User: A lone tryptophan sits among the basic side chains on the strands of small ribosomal subunit protein uS17. How does a minibinder meet that site?

Target sequence: MSEKPRKPLTKYRGVVSRESGDQTIRVVLDYLTRHPKYGKILKRSTVAHVHDADKQAKVGDVVEICKCRPLSKTKNWRLIRVIESK

Starting binder: SEEIDDDNLEMVMLMQEVAEAIEEGDFEEMREYLYEAIDTFRRFLRNFEGFKERLRREGASEEDRAKAKMFSEKEYDSRVHIEYWLEELRRQ

This is the structural model for those sequences.
Amino acid sequence: MSEKPRKPLTKYRGVVSRESGDQTIRVVLDYLTRHPKYGKILKRSTVAHVHDADKQAKVGDVVEICKCRPLSKTKNWRLIRVIESK
Amino acid sequence: SEEIDDDNLEMVMLMQEVAEAIEEGDFEEMREYLYEAIDTFRRFLRNFEGFKERLRREGASEEDRAKAKMFSEKEYDSRVHIEYWLEELRRQ
Repeated sequence: MSEKPRKPLTKYRGVVSRESGDQTIRVVLDYLTRHPKYGKILKRSTVAHVHDADKQAKVGDVVEICKCRPLSKTKNWRLIRVIESK
Repeated sequence: SEEIDDDNLEMVMLMQEVAEAIEEGDFEEMREYLYEAIDTFRRFLRNFEGFKERLRREGASEEDRAKAKMFSEKEYDSRVHIEYWLEELRRQ
């Protein structure tokens, strides 16, 4: 019997940079990456295309997102909540 | 390029999962996430090559050049992490 608990979905924060008419928002995420051998920390950005079914988020909002589910073939990202309204 | 953005975000997530598995000493979980990261990286590389081929054929806008730079940075980061962790996994 496995005692390892199911890990909760990882959540990310970012700022909405664009809204789409197809219930999709573009979210810019900043993150830090560390060179695994030399330890230098680098600041990076990435873009998420996030499903916002209820059109909750507006450009400039700080939002929280997660992946729809682990190992999903669609690998969609979904809006969890708006943290900070602009 | 939306598919490339999705793959890159998944890579960020998977790299975090690998690092956490190592910290916990769960090398079976490390291996599973690392191999998923490798599959995602291969898909990223195919899509990025297609993007570069389009730029060679059609020319590159200023936006295209900025994207290519961003994608090249992500390729470097991903390759370095995967190669390092594959070597660590072999020691286990």

Model: Binder helix 1 lies against that tryptophan, the target's W77, and its neighbours, while helix 3 reaches the target's R34 to T46 stretch. Nothing here is measured: structures and binding effects alike are a model's predictions.

User: Each round mutates the working design, the best binder so far. What does E10→R + Y84→H do?

Model: E10 in helix 1 forms a salt bridge with target K67, and Y84 in helix 3 rests on target P36. The variant scores about level with the start, which stays. R10 brings a like charge near K67 but meets target L71 and hydrogen-bonds to the target's S72 backbone, perhaps an even trade. H84 still touches P36.

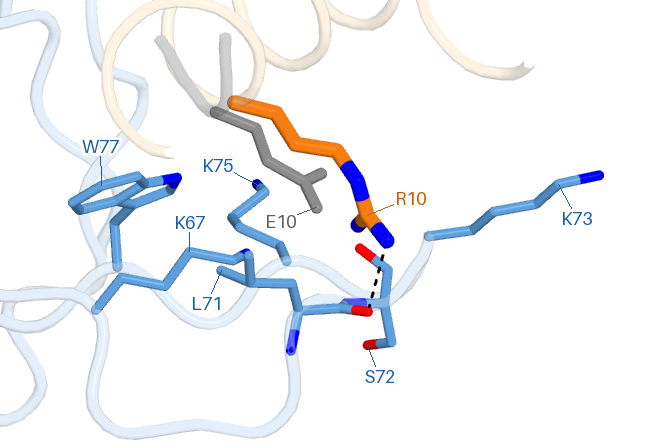
E10→R, with the old side chain gray, the new one orange, and target residues including K67, L71 and S72 blue. In every panel, a dashed line is a polar contact in that particular model; the text counts only contacts that most of the models share.

User: And E2→R + N8→L + K74→N?

Model: In helix 1, E2 lies against target H49 and N8 grazes target T46. K74 in helix 3 hydrogen-bonds to T46 and the target's S45 backbone. This combination is predicted to bind better and becomes the working design. R2 and L8 make much the same contacts, while N74 bonds to target Y31. That bond may help, but no mutation can be credited individually.

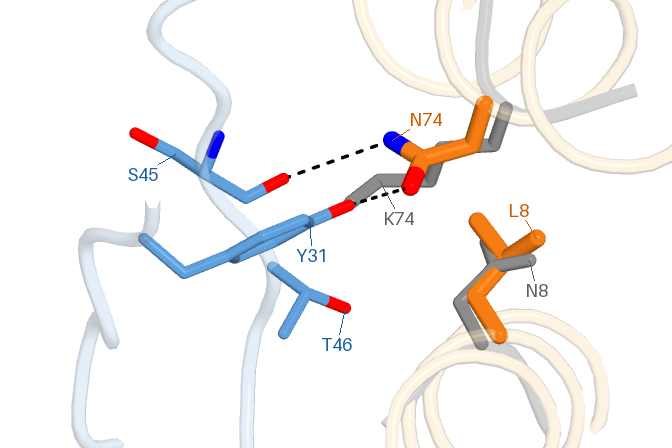
K74→N and N8→L with target Y31, S45 and T46.

User: What about the binder's K67→D?

Model: This helix 3 lysine has no lasting target contact. The mutant scores above the working design and replaces it. D67 forms a salt bridge with target R26, as binder E63 now does, and binder M70 settles on target S45 and T46. Turning a positive charge negative beside an arginine probably draws this part of the helix in.

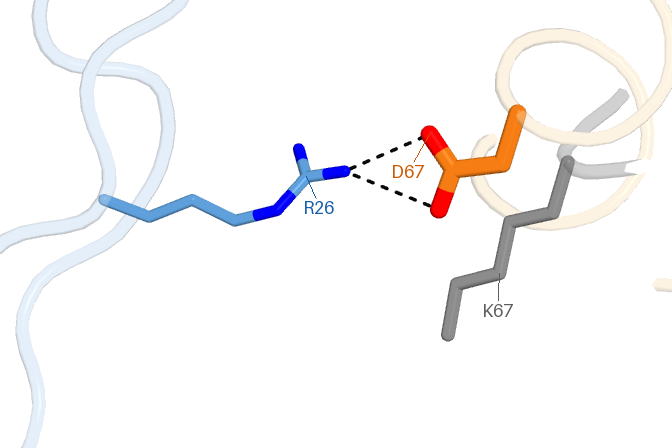
K67→D with target R26.

User: How does E73→F fare?

Model: E73, in helix 3, lies along target R44 and pairs with its charge. Phenylalanine is predicted to bind worse, so glutamate stays. The ring still touches R44, but apparently cannot make up for the salt bridge. Bridges from binder E20 to target K7 and binder E63 to target R26 also disappear.

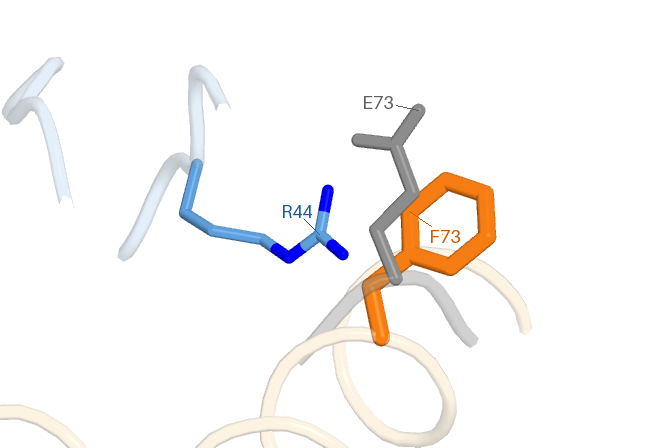
E73→F with target R44.

User: What follows from L9→Y + E29→Q + D67→Y?

Model: L9 in helix 1 nestles against target A48 and W77. E29 in helix 2 pairs with target K4, and D67 with target R26. The variant scores far below the working design and is dropped. Its placement is too uncertain to read contacts from. Crowding at binder position 9 and the loss of acids are both plausible causes.

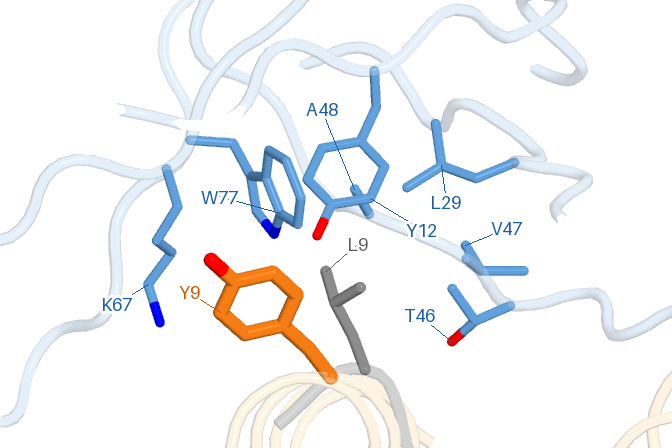
L9→Y amid target residues including A48 and W77.

User: And D77→A?

Model: Binder D77, in helix 3, forms a salt bridge with target R44. Predicted binding is essentially unchanged, and aspartate is retained. Alanine sits against R44, binder N74 gains a hydrogen bond to that arginine, and binder Y76 meets target H35. These adjustments may offset the missing bridge.

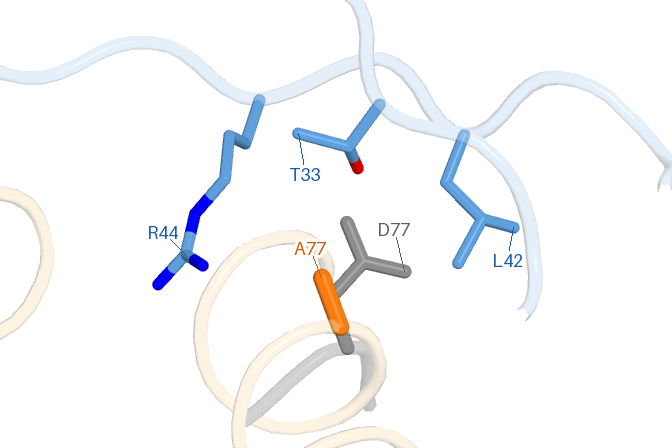
D77→A with target T33, L42 and R44.

User: What does M15→R + N47→L bring?

Model: Neither M15 in helix 1 nor N47 in helix 2 consistently touches the target. The pair is predicted to bind better, and both are carried forward. R15 hydrogen-bonds to target Y31, while L47 stays off the interface. Binder Y76 also bonds to target H35, and binder D6 meets target K75. Arginine's long polar reach is a possible explanation, though L47 might contribute through the binder's fold.

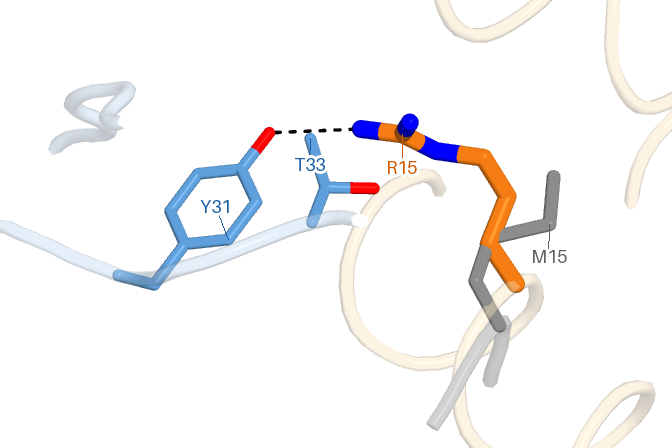
M15→R with target Y31 and T33.

User: How about E73→L + H81→L?

Model: E73 pairs with target R44, and H81 in helix 3 hydrogen-bonds to the target's R34 backbone while touching target P36. The result scores below the working design and is set aside. The leucines keep touching R44 and P36 but cannot make the polar bonds. Either loss could be responsible.

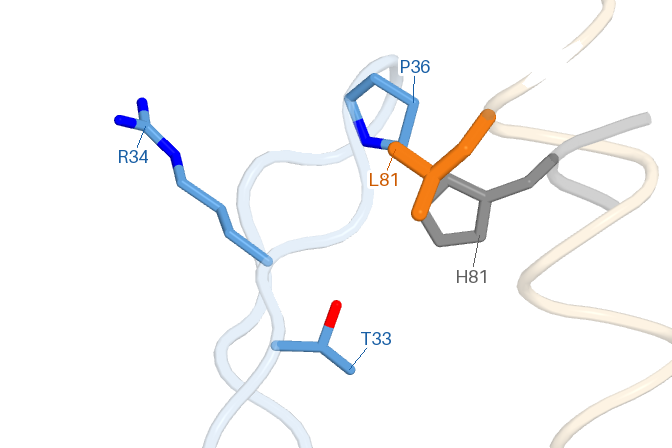
H81→L with target T33, R34 and P36.

User: What happens with R2→L + Y76→F + D77→T?

Model: R2 leans on target H49, Y76 in helix 3 bonds to target H35, and D77 pairs with target R44. This set is predicted to bind worse and is not kept. L2 still meets H49, and F76 touches H35 without a hydroxyl to bond with. T77 contacts target T33 and hydrogen-bonds to R44, while binder E73 loses its bridge. Leaving R44 without an acidic partner may be part of the cost.

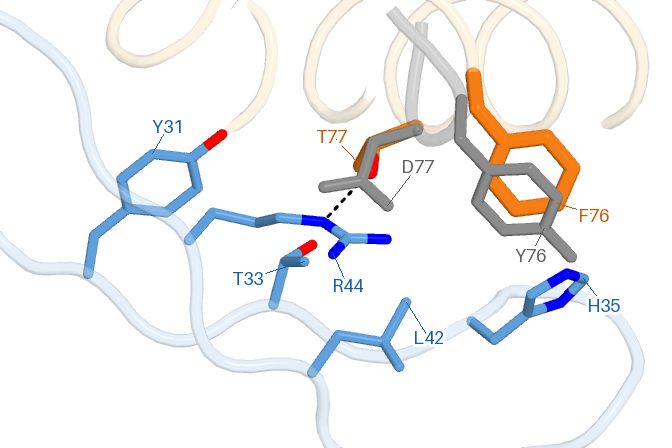
D77→T and Y76→F with target residues including T33, H35 and R44.

User: And F41→A + H81→L?

Model: F41 in helix 2 has no regular target partner, whereas H81 bonds to the target's R34 backbone. The variant scores below the working design, which stands. L81 keeps only the contact with target P36, and binder E73 and Y76 lose their polar links. The missing backbone bond may matter, but removing a large ring could also loosen the binder's helices.

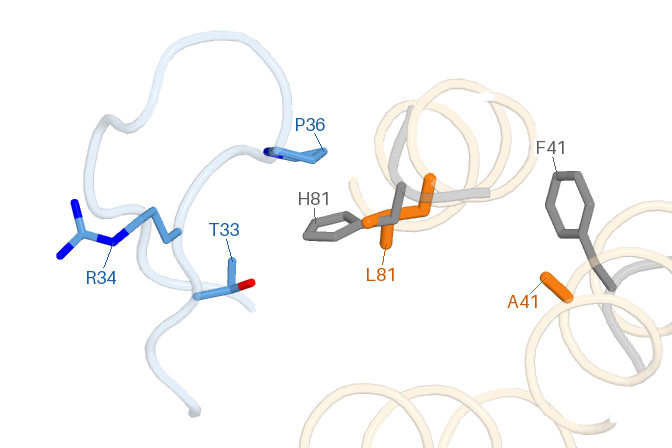
H81→L and F41→A, with target T33, R34 and P36.

User: What about E10→R + E73→L?

Model: By now E10 has no persistent target contact, while E73 still bridges to target R44. The pair is predicted to bind worse, so neither is adopted. R10 bonds to the target's S72 backbone, and L73 lies on R44 with no charge to offer. The lost bridge seems the likelier cause.

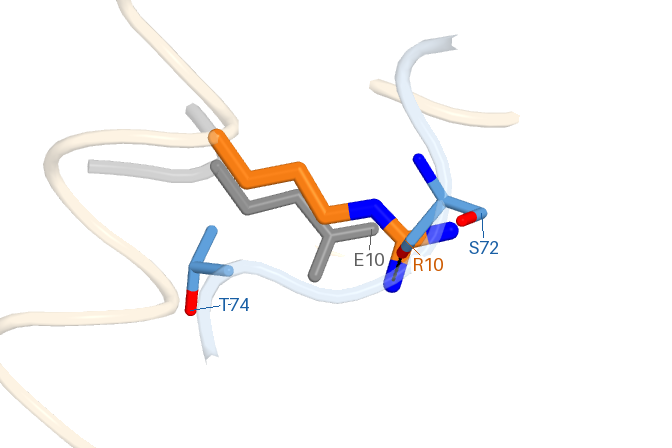
E10→R with target S72 and T74.

User: And E73→L alone?

Model: This isolates the glutamate that rests on and pairs with target R44. The mutant scores below the working design and is discarded. Leucine preserves the touch without the bridge, and other links fade, including binder D5 to target R26 and binder R15 to target Y31. Taken with phenylalanine, this suggests that position 73 needs its charge.

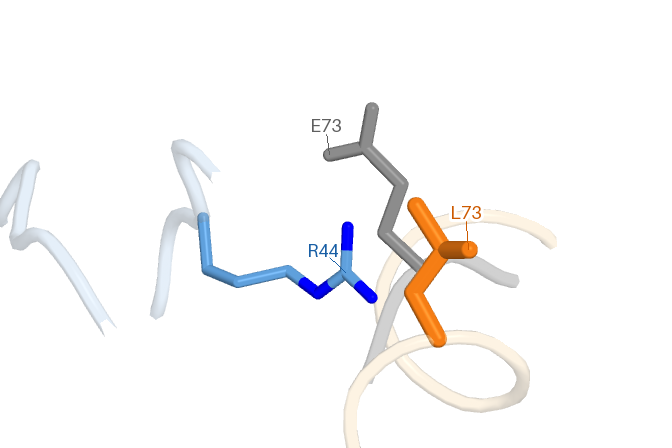
E73→L with target R44.

User: How does D5→Q + E24→D + H81→Q do?

Model: D5 in helix 1 pairs with target R26, lies against target V47 and H49, and hydrogen-bonds to H49. E24, in the same helix, is off the interface, and H81 bonds to the target's R34 backbone. The variant is predicted to bind far worse and is rejected. Q5 keeps everything except the salt bridge, D24 remains unengaged, and Q81 only touches target P36. Binder R15 and N74 also release target Y31, so several polar losses may add up.

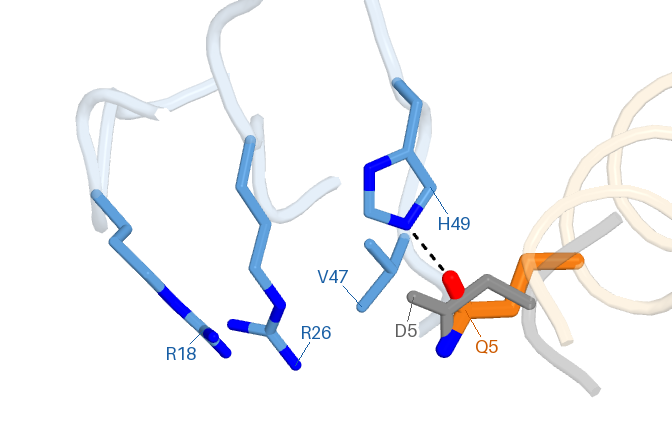
D5→Q with target R18, R26, V47 and H49.

User: What does D6→Q + D67→Q change?

Model: D6 in helix 1 touches target K75, and D67 pairs with target R26. These mutations score below the working design, so the aspartates remain. Q6 bonds to the K75 backbone, but Q67 finds no stable partner, and binder D5 and E63 lose R26 too. Breaking up the acids around that arginine probably outweighs the new bond.

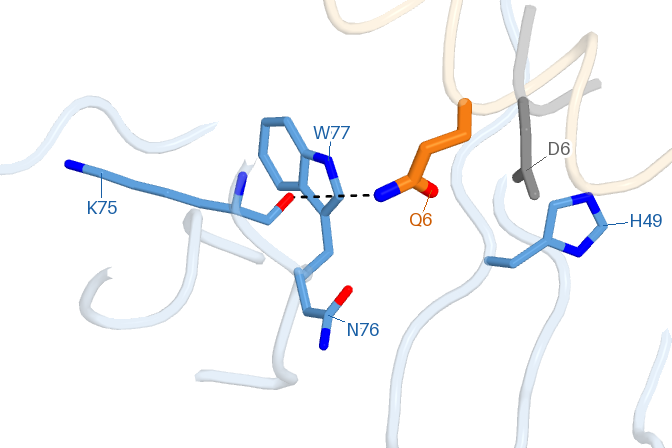
D6→Q with target H49, K75, N76 and W77.

User: And E17→V + E63→N + D67→F?

Model: E17 in helix 1 just brushes target L71. E63 in helix 3 hydrogen-bonds to target S17 and bridges to target R18 and R26, sharing R26 with D67. The variant scores far below the working design and goes no further. The binder shifts position, V17 and N63 hold no steady contact, and F67 lies on target V47. Stripping negative charge from beside the arginines likely removes an anchor.

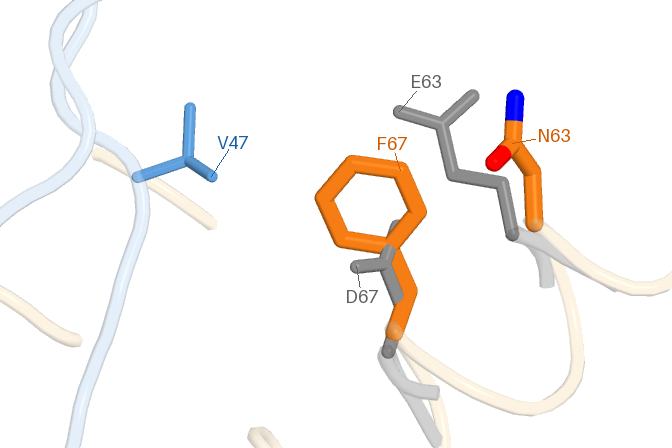
E63→N and D67→F with target V47, the old binder overlaid on the new pose.

User: What comes of D5→E + V12→I?

Model: D5 engages target R26, V47 and H49, and V12 in helix 1 rests on target Y31. The pair is predicted to bind far worse, and neither is kept. E5 holds V47 and H49 but misses R26 despite its charge. I12 touches Y31 and target T46, while binder R15 loses its Y31 bond. Glutamate may be too long, or isoleucine too bulky; this round cannot separate them.

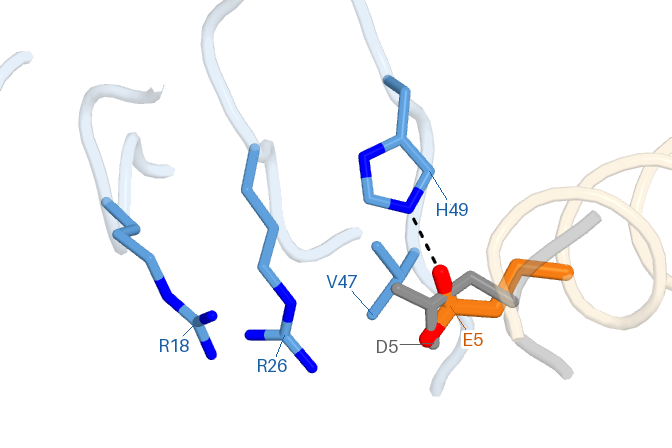
D5→E with target R18, R26, V47 and H49.

User: How about F71→Y?

Model: F71 in helix 3 makes no sustained contact with the target. Tyrosine scores about the same, leaving the working design unchanged. It only skims target R26, presumably too lightly to matter.

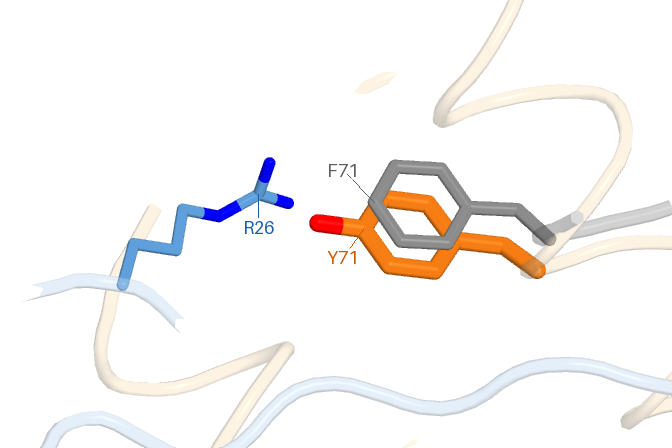
F71→Y with target R26.

User: And E63→W + M70→L?

Model: E63 links to target S17, R18 and R26, while M70 in helix 3 spreads across target S45, T46 and V47. This variant is predicted to bind worse and is passed over. W63 merely grazes S17 and R18, and L70 no longer reaches T46. Lost salt bridges and leucine's shorter, branched shape could each contribute.

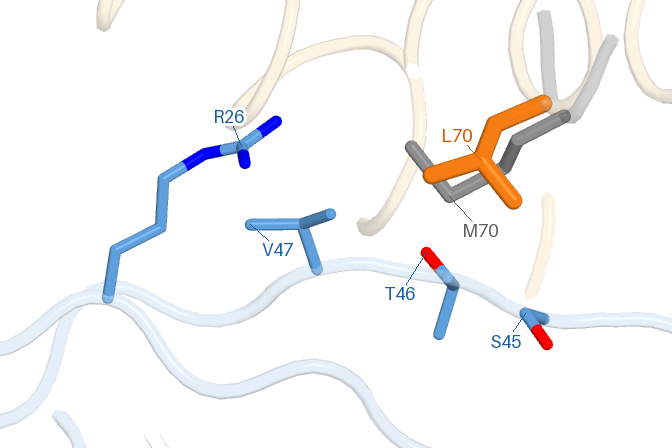
M70→L with target R26, S45, T46 and V47.

User: Which design comes out best overall?

Model: The one carrying E2→R + N8→L + M15→R + N47→L + K67→D + K74→N. It is predicted to bind far better than the start, with a confidently modelled interface.

Final sequence: SREIDDDLLEMVMLRQEVAEAIEEGDFEEMREYLYEAIDTFRRFLRLFEGFKERLRREGASEEDRADAKMFSENEYDSRVHIEYWLEELRRQ

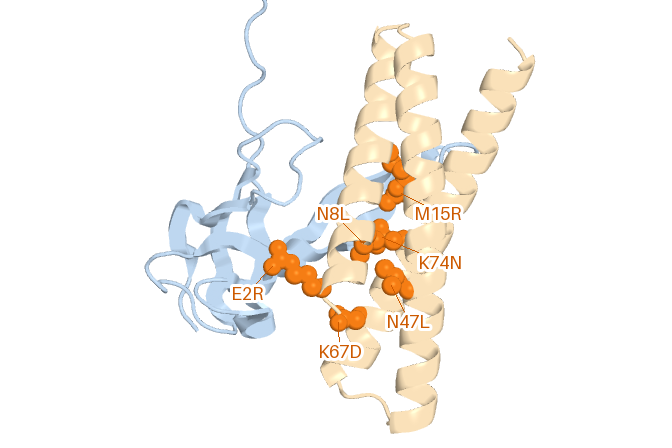
The whole final complex, with the target pale blue, the binder pale orange, and side chains that differ from the start as orange spheres.

User: So what does this target want from a binder?

Model: The predictions favor acids facing its arginines: binder D5, E63 and D67 around target R26, and binder E73 beside target R44. Single mutations support D67 and E73, while the case for E63 and a short acid at position 5 rests on combined changes. Binder D77 looks more dispensable.

They also favor keeping hydrogen-bonding side chains: binder R15 and N74 at target Y31, binder Y76 at target H35, and binder H81 at the target's R34 backbone, although none is tested alone. Nonpolar contact comes from binder L9 and M13 on target W77, binder V12 on target Y31, and the binder's flexible M70 along target S45 to V47.

The clearest thing to avoid is replacing the acids at binder positions 63, 67 and 73 with neutral side chains, even ones that still touch the target. Extra bulk at positions 5, 9 and 12 also calls for caution, since each appears in a combination predicted to bind far worse.